Scientist: The target is a 4Fe-4S ferredoxin-type domain-containing protein from a Candidatus Bathyarchaeota archaeon: MSNRLIFKTRTCEVIIDYDKCIAPKCRFTCVKADRLYGRSILKIADGKPVLAVSMDEASRICNECLACEIHCEWSGGKAVKVVVPL

The starting minibinder is: SLLELEFMRFVANIPYMSFNDALSELDRLAREFIKKGGPMSEKMAAAAARNLIIEFKSQGQADEVTSKIREIYKKYGYSESFISKIIKKFLSQ

Co-folded model of the target and the binder:
């Protein structure tokens, strides 16, 4: 649990595992996907994807579209997981 | 896959669609996934339902949208327990 970004959304939890993240090699595909389909809650800082907004704001505005996970699966290190606690 | 791109575009576009267009598109995508590789994952099905319920509940159509999601997802083989869980969870949002 040591090297991860974890944040809540309205109905999910998003986890970015920096041990699996291959940024910048993927050209930050999760950040780009979030801009195209999401609400621009991710940004690039220090060579890795991080929150562009507070955790409280991310939880309110994230549309849970899964685009960050899907793109990281396609073109990244499979580091982004969206967990749906049902 | 091209269907996953269509899915992400659909979810992003729900706030700009009429009720009939949005639910028809959900039905079409669910059908296309089955035809081309297998049903949308439960995670994807939940993401679509969440966005539809939040949008159309805000327009006073909570009963209509949940009824239609239940109808569509039953048709495409999602379990009643899964469907009921996601509807209950997202109506409270």

Where do they meet?

Colleague: Binder helix 1 lies against the target's helical Y37, A67, I70, H71 and W74. Helices 3 and 5 reach target E69, strand residue V82, and loops around R10, T11, N63 to L66, and V84 to L86. All structures and binding effects here are computed from models, not measured.

Scientist: The first trial swaps binder I54→F and K85→R. I54, on helix 3, grazes target R10, and K85, on helix 5, rests on target L86. Gain, loss or neutral?

Colleague: Neutral, by prediction, so neither is kept. F54 packs against R10 and R85 still meets L86, but the added contact brings no net benefit.

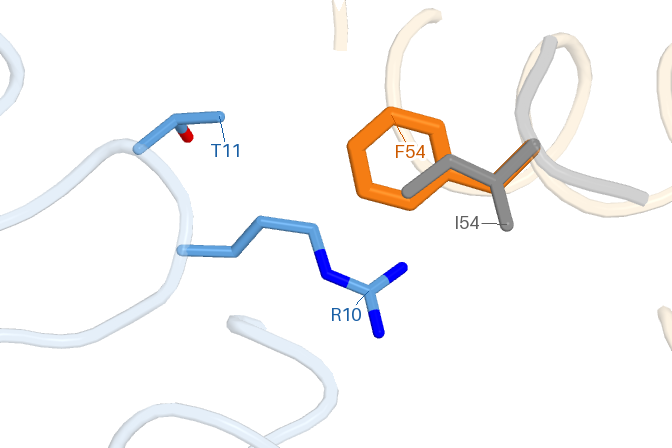
I54→F beside target R10 and T11, with the old side chain gray, the new one orange and target residues blue. These views use one predicted model apiece and draw its polar contacts as dashes; the description keeps to bonds found in a majority of the models.

Scientist: Next are S1→Q at the binder's tip and R9→N on helix 1. The old residues only brush target W74 and Y37, respectively. Do these make a weaker binder?

Colleague: Not weaker, just equivalent in the model, and both are dropped. Q1 reaches W74 and N9 still brushes Y37, but binder E4 loses its hydrogen bond to W74 and contact with target I70. The changes may cancel.

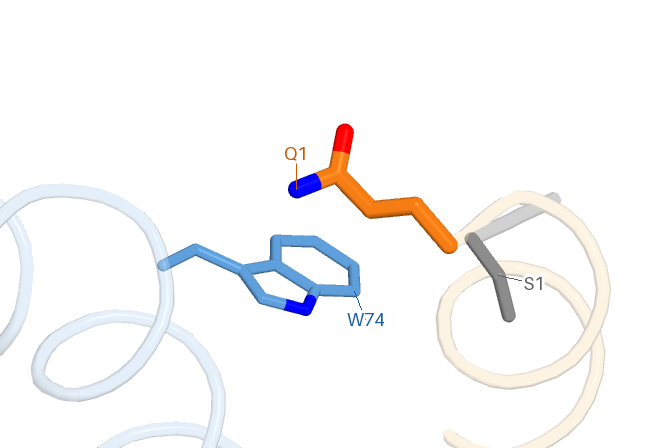
S1→Q near target W74.

Scientist: Take A47→R, R50→E and N51→R, on helix 3. A47 touches target L66. R50 lies against target R10 and salt-bridges target E64, and both it and N51 hydrogen-bond to the backbone of target N63. Is this likely to harm binding?

Colleague: Yes, likely very harmful. No reliable bound arrangement emerges. Reversing a charge beside E64 while adding bulk nearby could disrupt this patch, but the swaps can't be judged separately.

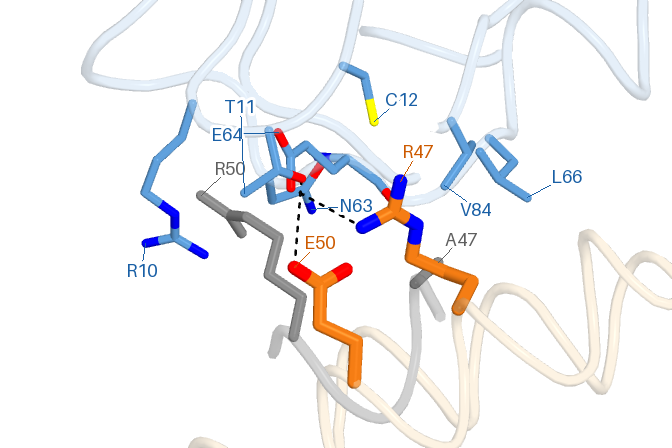
A47→R and R50→E among target R10, N63, E64 and L66.

Scientist: Now M8→Y, K43→R and R50→K. M8, on helix 1, nestles among target Y37, A67, I70, H71 and W74. K43, on helix 3, touches target L66 and V84, salt-bridges E69 and hydrogen-bonds to the V82 backbone. R50 pairs with E64. Is affinity gained or lost?

Colleague: Much predicted affinity is lost, and the model can't place the binder with confidence. Charges are conserved, so shape may matter: a rigid tyrosine, for instance, might not fit where flexible methionine does.

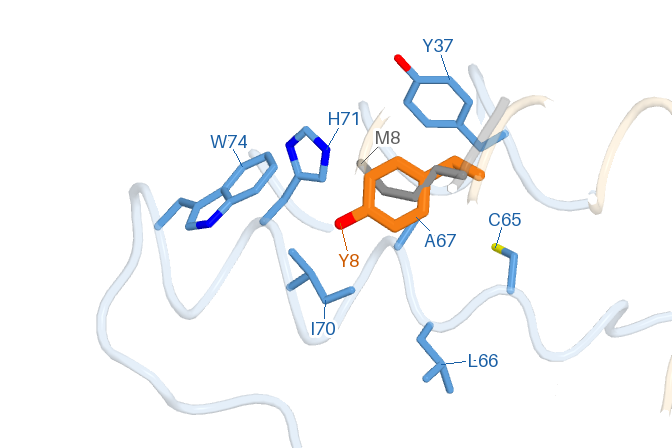
M8→Y among target Y37, A67, I70, H71 and W74.

Scientist: What happens with R50→E and F90→L? R50 sits between target E64 and the like-charged R10, while F90, on helix 5, lies on target T11.

Colleague: Binding probably deteriorates. E50 salt-bridges R10 but now faces the negative E64, apparently trading one repulsion for another. L90 hardly reaches T11, and binder Q93 loses it too. Either swap could be responsible.

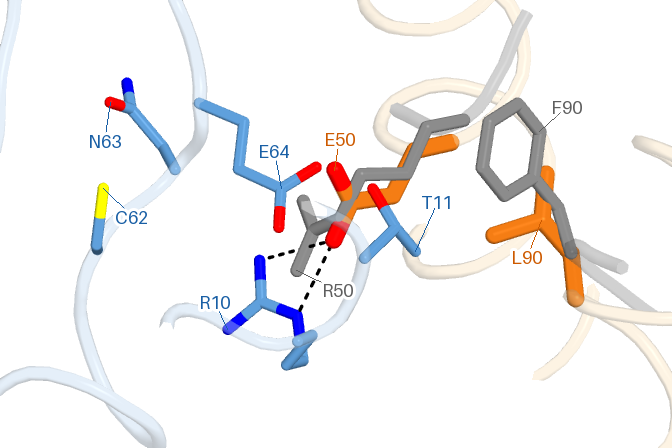
R50→E and F90→L near target R10, T11 and E64.

Scientist: On helix 1, L5 rests on target W74 and F7 grazes target C65. With L5→F and F7→V, is the complex more or less stable?

Colleague: Less stable, as modelled. F5 spreads over target I70, H71 and W74, but binder E4 and M8 stop packing on W74, and V7 has no lasting contact. The new ring may displace its neighbors.

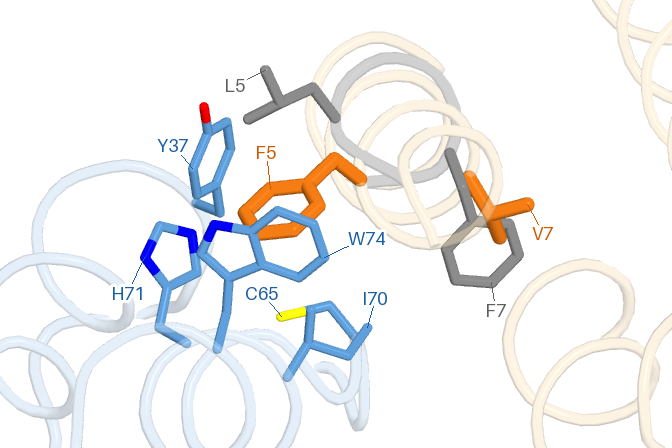
L5→F and F7→V near target C65, I70, H71 and W74.

Scientist: How would you label A47→V with K89→R? A47 touches target L66. K89, on helix 5, lies on target T11 and hydrogen-bonds to the backbone of target P85.

Colleague: A predicted loss. V47 still meets L66. R89 keeps the hydrogen bond and packs on P85 but leaves T11, while binder L5 gains target Y37. These modest shifts don't clearly explain it.

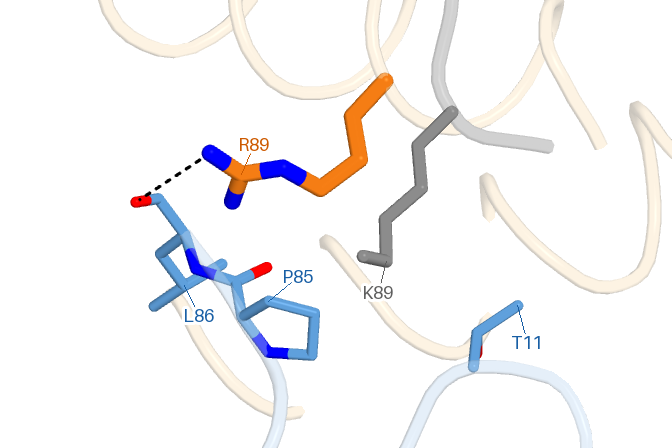
K89→R beside target T11, P85 and L86.

Scientist: A12, on helix 1, sits against target Y37, and K43 links to target E69 and V82. Would A12→F with K43→V weaken binding?

Colleague: Yes, it is predicted to be far weaker, with no dependable docking. Valine can't make lysine's salt bridge or side-chain hydrogen bond, and phenylalanine may be too large for alanine's spot.

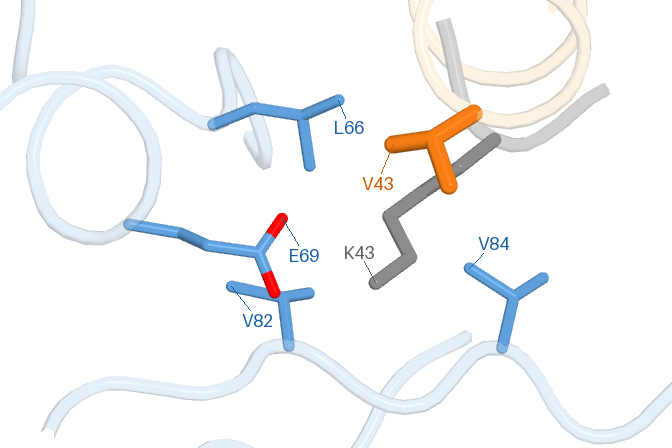
K43→V, laid onto the earlier design's pose, with target L66, E69, V82 and V84.

Scientist: Consider I54→F with K89→F. I54 skims target R10, and K89 contacts target T11 and the P85 backbone. Likely harmful?

Colleague: No, likely beneficial, and this becomes the best design so far. F54 covers R10 and T11. F89 gives up the hydrogen bond but packs on target T11, P85 and L86. Broader packing plausibly helps, though I54→F brought no gain alongside K85→R, so it may depend on its partner.

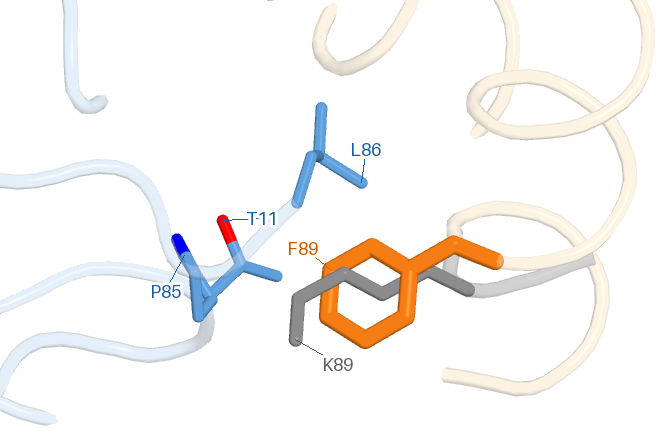
K89→F against target T11, P85 and L86.

Scientist: That design gets F54→Q and K85→N. F54 covers target R10 and T11, and K85 rests on target L86. Does affinity rise or fall?

Colleague: Predicted affinity falls, so both are discarded. Q54 hydrogen-bonds to R10 but loses the ring's packing, and the shorter N85 makes no steady contact. One polar bond seems not to repay the lost surface.

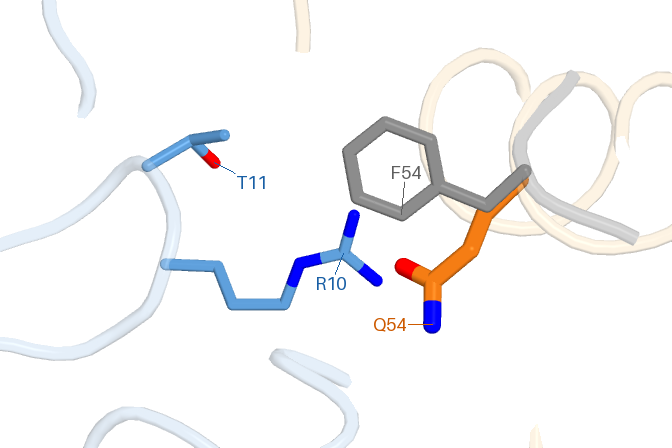
F54→Q beside target R10 and T11.

Scientist: What do R9→Q and N51→H do? R9 brushes target Y37, and N51 hydrogen-bonds to the backbone of target N63.

Colleague: Binding probably deteriorates sharply. Both contacts survive, yet binder L5 loses target W74, A12 loses Y37, and F89 loses L86. Perhaps the bulkier histidine shifts the whole binder, though the local contacts don't establish that.

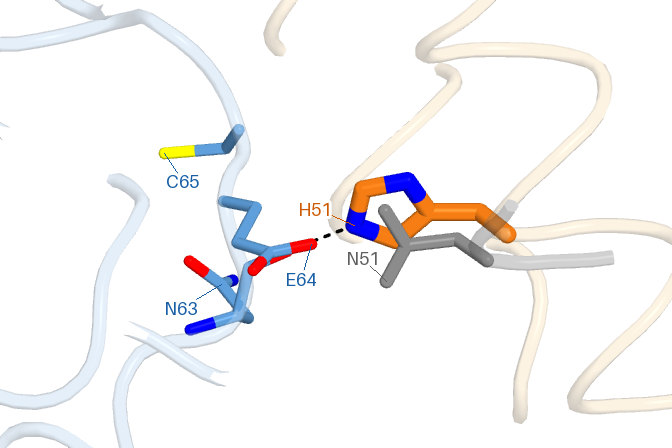
N51→H near target N63, E64 and C65.

Scientist: Next come L5→R, N20→D and K85→R. L5 lies on target W74, K85 on target L86, and N20, on helix 2, has no regular target contact. More or less stable?

Colleague: The complex is predicted to be more stable, and all three enter the best design so far. R5 still packs on W74, as arginine can on an aromatic ring. D20 stays clear of the target and R85 only grazes L86, so the contacts leave the gain unexplained.

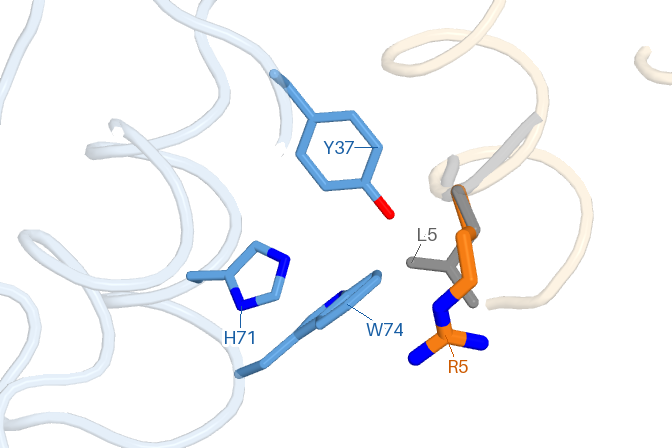
L5→R near target Y37, H71 and W74.

Scientist: Now K43→L, R50→V and F54→Q. K43 bonds to target E69 and V82, R50 pairs with target E64, and F54 covers target R10 and T11. Gain, loss or neutral?

Colleague: A large predicted loss. L43 retains only target V84, V50 scarcely reaches T11 and E64, and Q54 packs on R10 alone. Helix 1 gains contacts while binder I86 and Q93 lose theirs. Removing the salt bridges is a plausible cause.

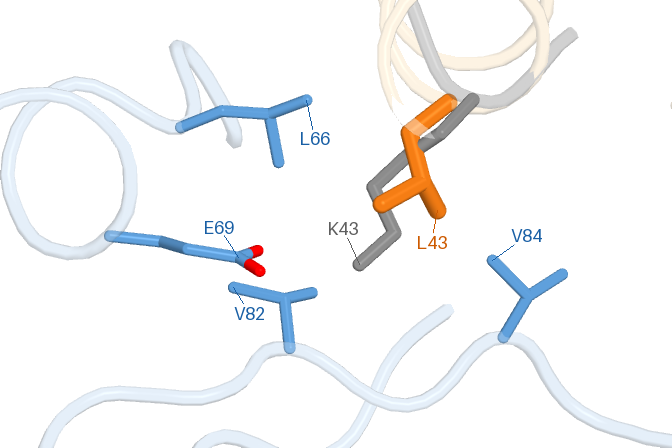
K43→L among target L66, E69, V82 and V84.

Scientist: A12 touches target Y37, and the binder's terminal Q93 touches target T11 and makes a backbone hydrogen bond with R10. Do A12→F and Q93→E give a weaker binder?

Colleague: Yes, much weaker in the prediction. F12 still meets Y37, while E93 loses the hydrogen bond and only skims R10 and T11. Both trials with F12 fare badly, suggesting limited room, but neither isolates it.

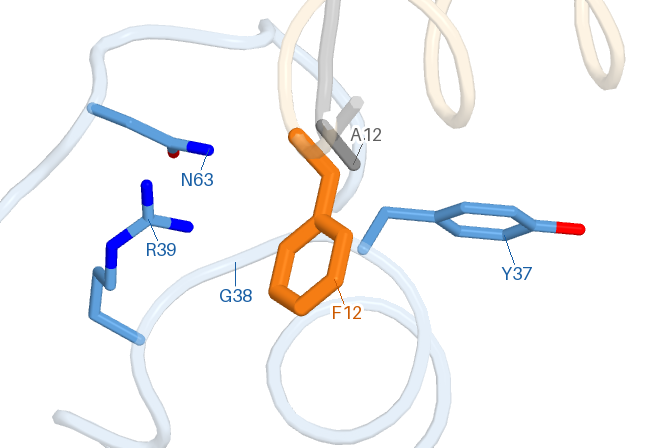
A12→F near target Y37, G38, R39 and N63.

Scientist: Are R5→I and F90→Y likely to hurt? R5 lies on target W74, and F90 on target T11.

Colleague: No, likely neutral, and neither is adopted. Both contacts persist, though binder I86 loses target L86. Position 5 apparently doesn't require a positive charge, and position 90 seems to accept either ring.

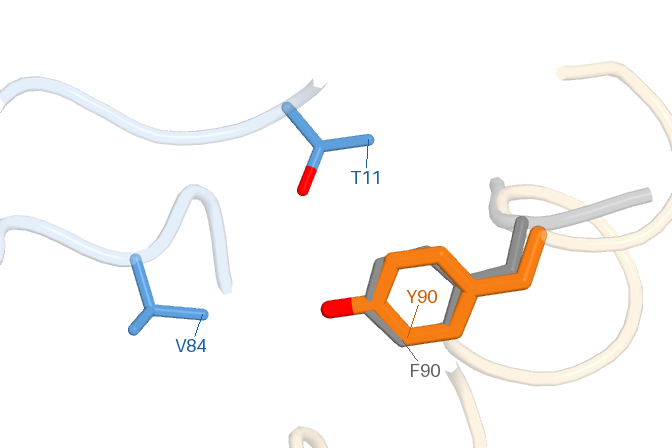
F90→Y near target T11 and V84.

Scientist: Take A46→I and F89→K. A46, on helix 3, has no consistent target contact, while F89 covers target T11, P85 and L86. Is affinity gained or lost against the best design so far?

Colleague: Predicted affinity is gained, and both carry forward. I46 reaches target V84 and L86, while the restored K89 only brushes P85 and L86. Binder F7 gains target L66 and M40 gains E69 and I70, though K43 loses L66 and Q93 loses T11. Isoleucine filling a hydrophobic gap is a plausible reason, but it isn't tested alone.

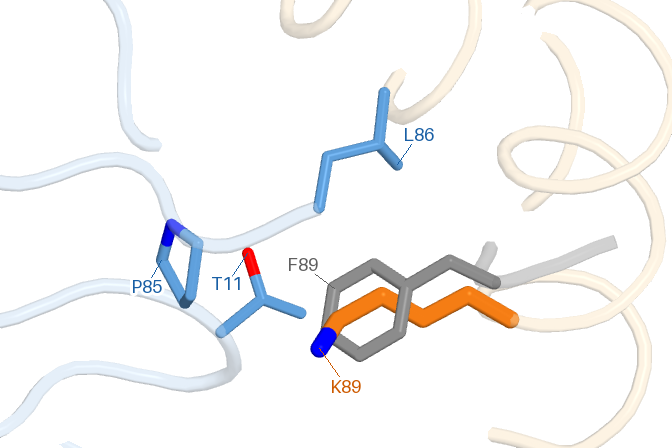
F89→K beside target T11, P85 and L86.

Scientist: What happens with R9→I and K43→R? R9 grazes target Y37. K43 salt-bridges target E69, hydrogen-bonds to the V82 backbone and touches V84.

Colleague: Binding probably deteriorates greatly. I9 packs on Y37, but R43 keeps only the salt bridge, and binder F7 and M40 lose their recent gains. Lysine's slimmer tip may fit where arginine's cannot.

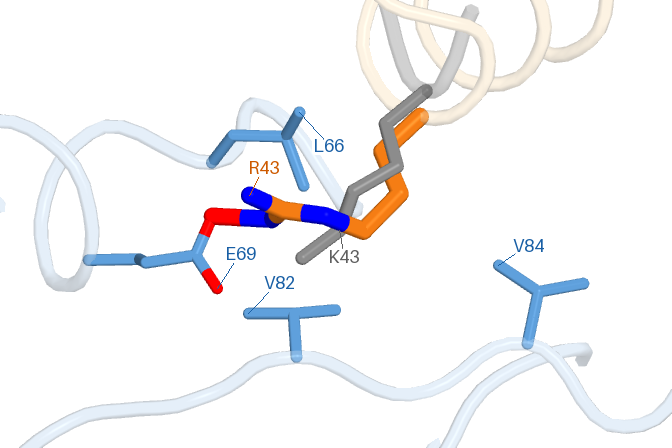
K43→R among target L66, E69, V82 and V84.

Scientist: Which design is best overall?

Colleague: The one carrying L5→R, N20→D, A46→I, I54→F and K85→R, with K89 restored. It is predicted to bind far better than the start, with a confidently modelled interface: SLLEREFMRFVANIPYMSFDDALSELDRLAREFIKKGGPMSEKMAIAAARNLIFEFKSQGQADEVTSKIREIYKKYGYSESFISRIIKKFLSQ

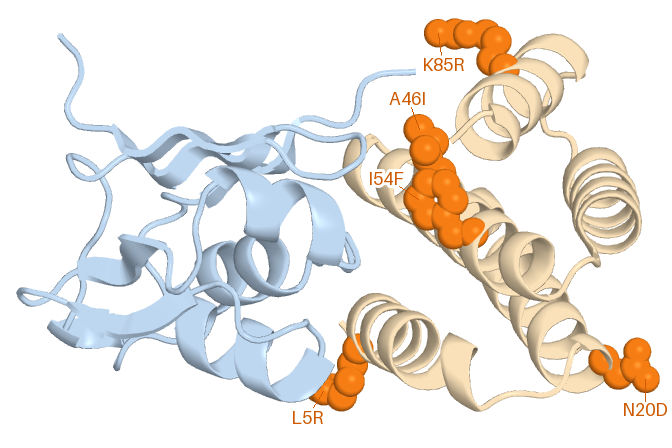
The final complex, with the target pale blue, the binder pale orange and side chains differing from the start as orange spheres.

Scientist: So what does this target want from a binder?

Colleague: The predictions favor flexible, hydrophobic M8 among target Y37, I70, H71 and W74, with small A12 nearby and E4 and R5 against W74. On helix 3, they favor lysine at 43 for target E69 and the V82 backbone, arginine at 50 for target E64, and asparagine at 51 for the target's N63 backbone. Hydrophobic packing completes the interface: binder I46 on target V84 and L86, and aromatic rings at 54 and 90 around target R10 and T11.

They disfavor replacing K43 or R50, even with the same charge, adding rings at 5, 8, 12 or 51, and trading F54 for glutamine. Every trial combines swaps, so each preference is an inference.